# A nanobody interface on a bacterial nucleotidyl transferase domain protein

The binder covers a surface of helices, strands and loops on a bacterial polymerase nucleotidyl transferase domain-containing protein, where aromatic and aliphatic side chains lie among acidic ones. All structures and effects on binding described here come from computer modelling, not from measurement.

Target sequence: MRKKVMNIKEFKKIAIPACEKFKVKRLDVFGSLARGETNSKSDVDLLVEFNDPPHELSKRFFGLLHYLEDSLETRIDLLTSSNLKNPYFREKALRERQTVYER

Starting nanobody: EVQLVESGGGVVQPGGSLRLSCAASGFTFSPYTLYWYRQAAGIERELIAAINSRGITMYVDSVKGRFTISRDNSENTMYLQMNSLRAEDTGLYYCATRRVGRGVGPNDYWGQGTLVTVSS

Here is the predicted structure of the unmutated complex.
Amino acid sequence: MRKKVMNIKEFKKIAIPACEKFKVKRLDVFGSLARGETNSKSDVDLLVEFNDPPHELSKRFFGLLHYLEDSLETRIDLLTSSNLKNPYFREKALRERQTVYER
Amino acid sequence: EVQLVESGGGVVQPGGSLRLSCAASGFTFSPYTLYWYRQAAGIERELIAAINSRGITMYVDSVKGRFTISRDNSENTMYLQMNSLRAEDTGLYYCATRRVGRGVGPNDYWGQGTLVTVSS
């Protein structure tokens, strides 16, 4: 089977254990997955927050990214709030977001 | 055939600057996250910077504030601007991209590396 259209429920099965492994504070989806508009070409767009203090933040960020890419075999667009510098993009992402993990 | 070719390495004094380039051929890198890695002698290759398809950047702490990754999708080229260079930045610098998306198979793509030497 080449590629299956993903929904948030299926995404959570992989994402929740990943967030526990990398000590994520909060993970949100946005974009087509959040809107329920995914197709076989859709990227998975994510907004992540890590706990303070941000010990090993780069290692946790890339660890999470690569874990999800390998597990889901799809493009992952993983962002932090500090990455949301374009105001039009920021407004859209925050408006669309749905929380899939928060501890 | 897919190729990534790094260039711009050289010898520089501490505090100096270099700009590395990574040119891609055989594929269009615009949808992919692109990476710079470095490898010092006797040490495992380490990821130092990444830039995603939207131009969002991430850096490891040791280079944050000194290095700037960028991409020019129209030139199929990625760059690493390295400022305030230190002796510990000496090493072989590689560009890379990970296999994700539509591809089948486990291959990441890597360049051959460009050497940066920071010495007084």

Numbering is sequential along each chain, without an antibody scheme, and residues belong to the binder unless assigned to the target. Each step alters the current lead, the best design up to that point.

## CDR2 and the target's helical face

Step 1 changes threonine 33 to lysine and methionine 58 to asparagine, and is predicted to weaken binding greatly. In the starting design, Met58 lies against target Phe61 and Phe62, while Thr33 has no stable partner. The variant cannot be placed reliably, so its contacts offer no explanation.

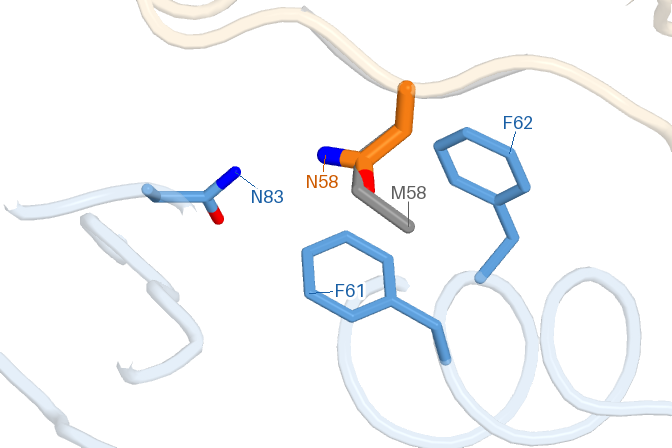
Methionine 58 to asparagine, overlaid on the earlier pose, with the old side chain gray, the new one orange, and target Phe61, Phe62 and Asn83 blue. The close-ups each come from a single predicted structure, whose polar contacts are dashed; the text goes by what most predictions agree on, which may be fewer bonds.

Step 2 combines proline 31 to threonine, tyrosine 59 to aspartate and arginine 98 to tryptophan, and is predicted to be very harmful. Originally, Pro31 contacts target Arg75, the Tyr59 backbone bonds to target Ser58, and Arg98 forms salt bridges with target Glu69 and Asp70. Tryptophan cannot supply that charge, which may be one reason no dependable complex emerges.

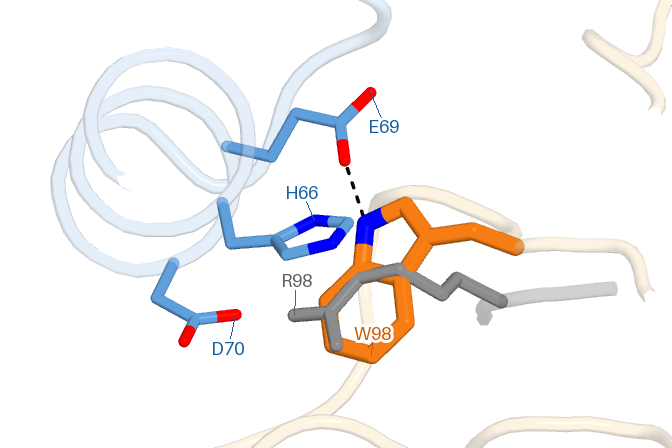
Arginine 98 to tryptophan, with target His66, Glu69 and Asp70.

In step 3, tyrosine 32 to threonine, methionine 58 to asparagine and asparagine 107 to lysine are together predicted to strengthen binding. Asn58 stays against target Phe61 and Phe62 and adds a hydrogen bond to target Asn83. Lys107 grazes target Asp70, and position 32 remains without a stable partner. The new bond may contribute, though its effect is not isolated. All three changes enter the current lead.

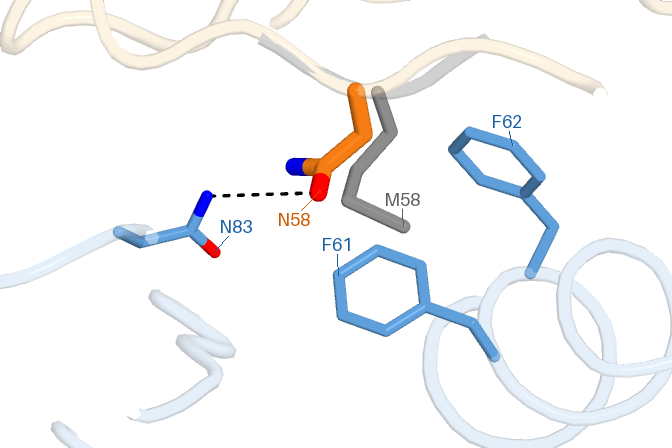
Methionine 58 to asparagine, with target Phe61, Phe62 and Asn83.

## Around target His66

Step 4 changes tyrosine 35 to tryptophan, glycine 101 to isoleucine and arginine 102 to histidine, and is predicted to weaken binding sharply. Tyr35 rests on target Phe62 and His66 and hydrogen-bonds to the histidine, which the bulkier tryptophan only brushes. Position 102 trades a salt bridge with target Glu73 for packing against target Arg2 and Lys3.

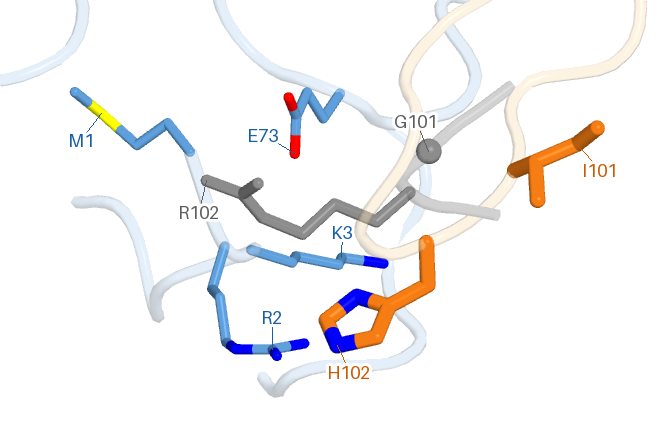
Arginine 102 to histidine and glycine 101 to isoleucine, with target Arg2, Lys3 and Glu73.

Tyrosine 35 to phenylalanine with glycine 101 to leucine, step 5, is predicted to be very harmful. Phe35 still meets target Phe62 but, lacking a hydroxyl, loses the bond to target His66. This suggests that the hydroxyl matters, although replacing the flexible glycine could also disturb CDR3.

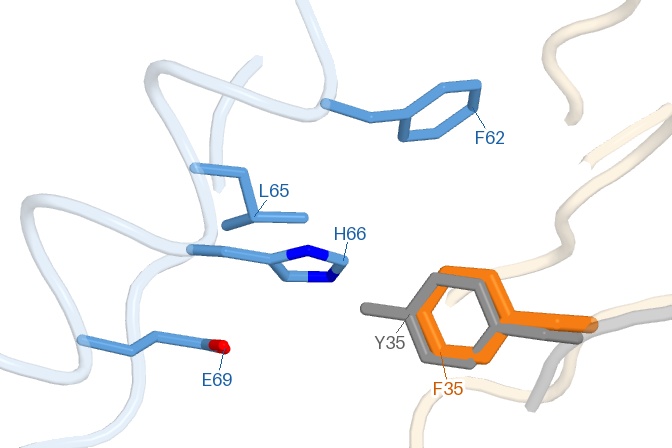
Tyrosine 35 to phenylalanine, with target Phe62, Leu65, His66 and Glu69.

Step 6 brings tyrosine 35 to serine, alanine 50 to valine and arginine 98 to asparagine, a set predicted to weaken binding severely. The original residues together cover target Phe62, His66, Glu69 and Asp70. No reliable pose remains, plausibly because an aromatic ring and a positive charge disappear at once.

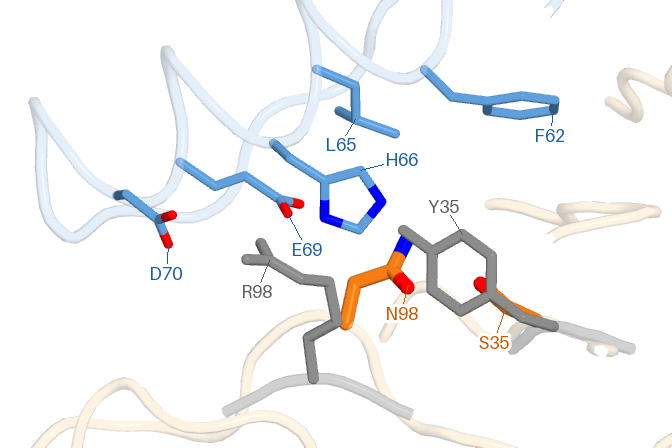
Arginine 98 to asparagine and tyrosine 35 to serine, with target Phe62, His66, Glu69 and Asp70.

## The target's strand aspartates and Asn83

Step 7 changes arginine 54 to tyrosine, asparagine 58 to glutamate and glycine 101 to arginine, and is predicted to be strongly harmful. Arg54 forms salt bridges with target Asp45 and Asp77, whereas neutral tyrosine only packs against target Asp77 and Phe89. Hydrogen bonds from position 58 to target Asn83 and from Asn52 to target Asp77 also vanish.

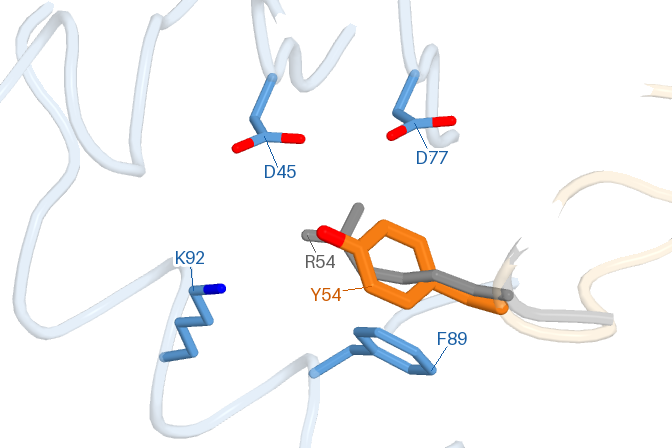
Arginine 54 to tyrosine, with target Asp45, Asp77 and Phe89.

In step 8, proline 31 to aspartate, threonine 57 to glutamate and glycine 101 to arginine are predicted to weaken binding. Pro31 leans on target Arg75, but aspartate hardly reaches it despite their opposite charges, and Val100 loses that contact too. A backbone hydrogen bond from Glu57 to target Asn83 apparently does not compensate.

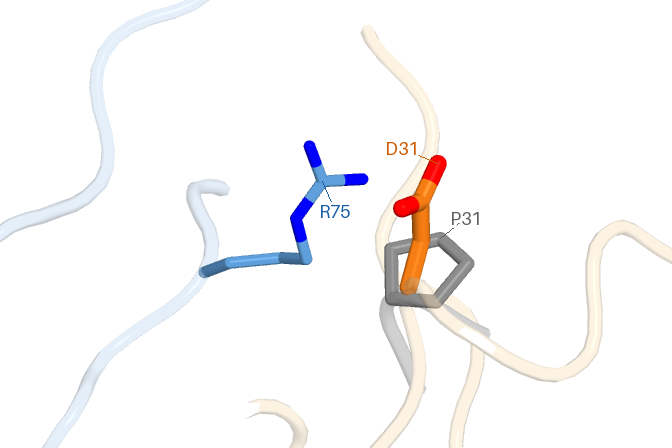
Proline 31 to aspartate, with target Arg75.

Step 9 joins asparagine 58 to serine, tyrosine 59 to glutamine and arginine 98 to leucine, and is predicted to weaken binding greatly. Leucine cannot pair with target Glu69 and Asp70, and serine may be too short to reach target Asn83. Both readings are tentative, since the variant's placement is uncertain.

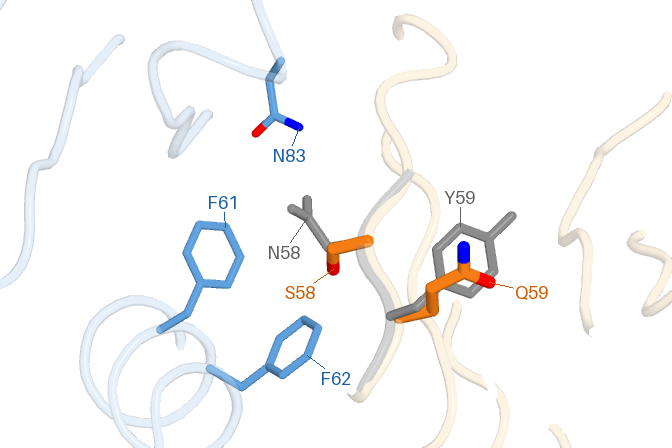
Asparagine 58 to serine and tyrosine 59 to glutamine, overlaid on the earlier pose, with target Phe61, Phe62 and Asn83.

Arginine 54 to tryptophan with arginine 98 to valine, step 10, is predicted to be very harmful. Each arginine serves a separate pair of target carboxylates. Putting hydrophobic side chains opposite both pairs probably explains why no credible binding arrangement is found.

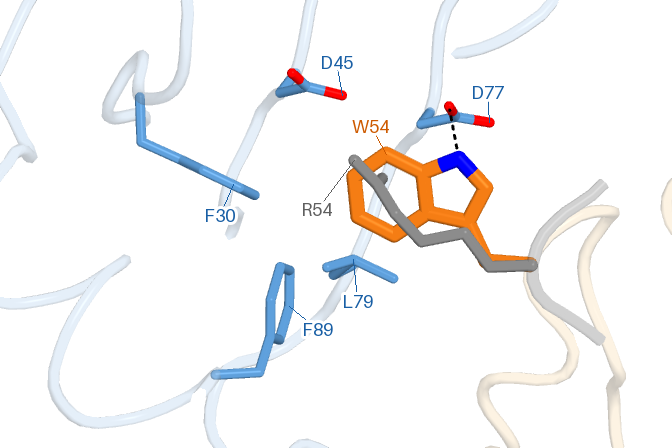
Arginine 54 to tryptophan, with target Asp45, Asp77, Leu79 and Phe89.

## Target Glu69 and the CDR2 contacts

Step 11 changes threonine 33 to lysine and proline 106 to threonine, and is predicted to be helpful. Neither old residue holds a lasting contact. Lys33 lies along target Leu65, forms a salt bridge with target Glu69 and bonds to the backbone of target Ile76. Thr106 meets target Glu69 and Asp70, hydrogen-bonding to the latter. Both changes join the current lead. It now contains the Lys33 and Asn58 pair from step 1, whose effect therefore seems to depend on the surrounding sequence.

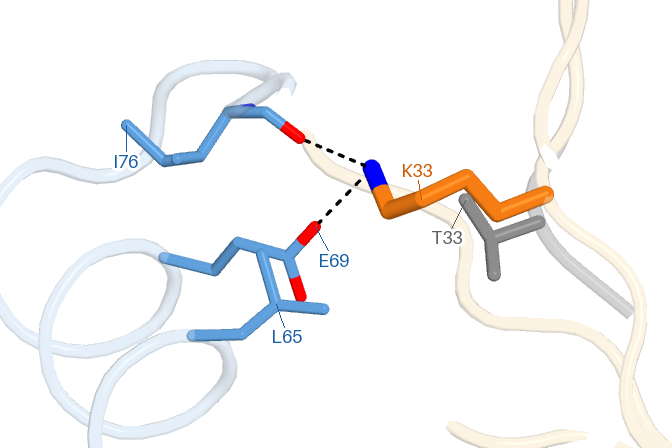
Threonine 33 to lysine, with target Leu65, Glu69 and Ile76.

In step 12, lysine 33 to leucine and arginine 54 to tyrosine are predicted to weaken binding substantially. Leucine keeps the contact with target Leu65 but none of lysine's polar interactions. Tyr54 offers target Asp45 a hydrogen bond in place of arginine's salt bridges, and Asn52 releases target Asp77. Packing appears to be a poor substitute for charge here.

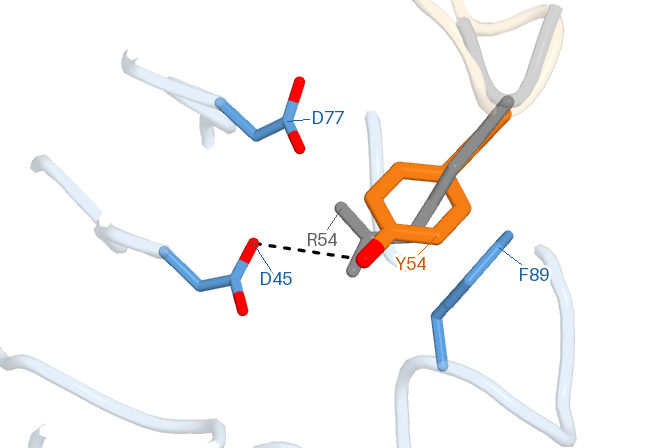
Arginine 54 to tyrosine, with target Asp45, Asp77 and Phe89.

Step 13 combines threonine 57 to proline, glycine 101 to arginine and aspartate 108 to glutamate, and is predicted to strengthen binding. Proline gives up a backbone hydrogen bond that Thr57 makes to target Asn83 in the current lead. Position 101 still only skims target Glu73, and position 108 has no regular partner. The contacts do not explain the gain, but all three changes carry forward.

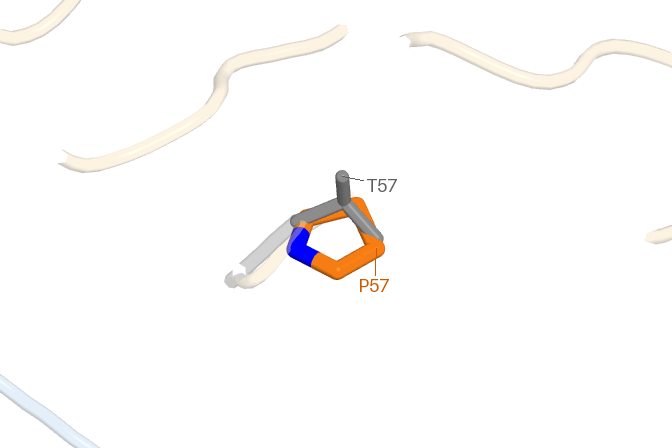
Threonine 57 to proline, with no target residue near enough to draw.

Step 14 changes lysine 33 to threonine, proline 57 to threonine and asparagine 58 to phenylalanine, and is predicted to be harmful. Thr33 retains none of lysine's contacts. Phe58 sits against target Phe61 and Phe62 but loses the hydrogen bond to target Asn83, and Asn52 again lets go of target Asp77. Any of these losses could contribute.

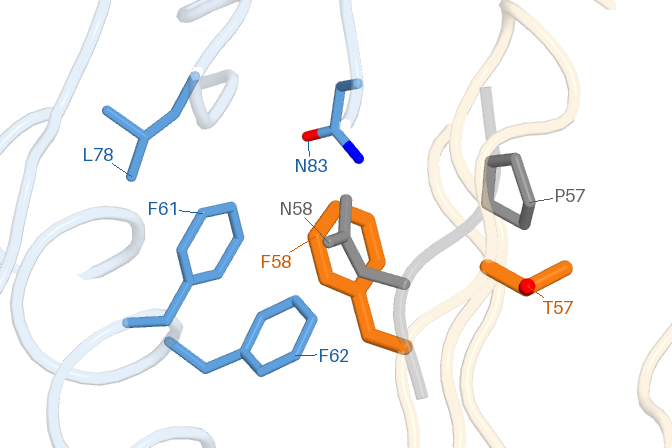
Asparagine 58 to phenylalanine and proline 57 to threonine, with target Phe61, Phe62 and Asn83.

## CDR3 and the target loop at Glu73

In step 15, threonine 32 to tyrosine, lysine 33 to threonine and threonine 106 to proline are predicted to weaken binding. Pro106 still touches target Glu69 and Asp70 but has no hydroxyl to donate a hydrogen bond, and the Lys33 contacts are gone. New packing on target Arg75 by Pro31, Tyr32 and Val100 seems insufficient to offset this.

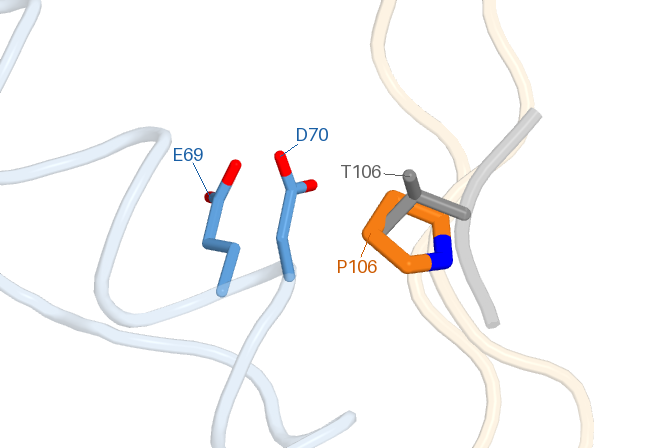
Threonine 106 to proline, with target Glu69 and Asp70.

Isoleucine 56 to valine with valine 100 to leucine, step 16, is predicted to be harmful. Val56 keeps its contacts with target Leu79 and Asn83. The longer Leu100 exchanges target Glu69 for target Arg75, while hydrogen bonds from Arg102 to target Thr74 and from the Gly103 backbone to target Glu73 disappear. Leucine may displace CDR3, though the two changes are not separated.

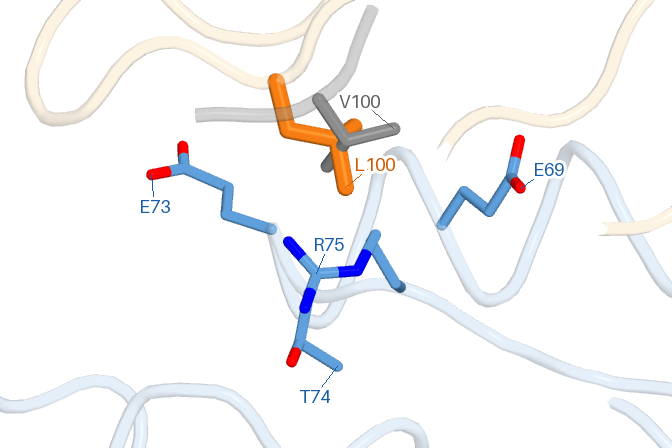
Valine 100 to leucine, with target Glu69, Glu73, Thr74 and Arg75.

## The whole interface

The design from step 13 is the best overall. Its interface is modelled with confidence, and it is predicted to bind far more strongly than the starting nanobody.

Final sequence: EVQLVESGGGVVQPGGSLRLSCAASGFTFSPTKLYWYRQAAGIERELIAAINSRGIPNYVDSVKGRFTISRDNSENTMYLQMNSLRAEDTGLYYCATRRVRRGVGTKEYWGQGTLVTVSS

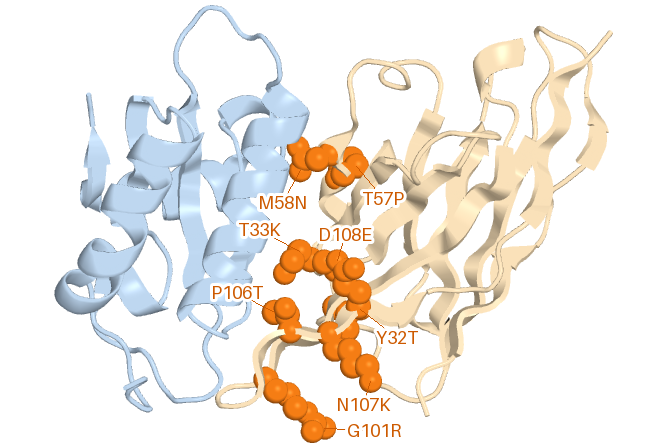
The final complex, with the target pale blue, the binder pale orange and side chains that differ from the start as orange spheres.

The predictions favor long, positive side chains opposite the target's carboxylates: Arg54 at target Asp45 and Asp77, Arg98 at target Glu69 and Asp70, and, in a suitable sequence context, Lys33 at target Glu69. At the aromatic patch they favor residues that both pack and hydrogen-bond, namely Tyr35 and Asn58, with Leu47 and Ala50 also covering target Phe62. Ile56 and Val100 supply aliphatic packing, while Asn52, Arg102, the Gly103 backbone and Thr106 add hydrogen bonds.

Because every step involves several changes, these individual preferences remain inferences. The predictions argue most consistently against removing the charge at binder position 54 or 98, replacing Tyr35, or giving up polar contacts for hydrophobic bulk.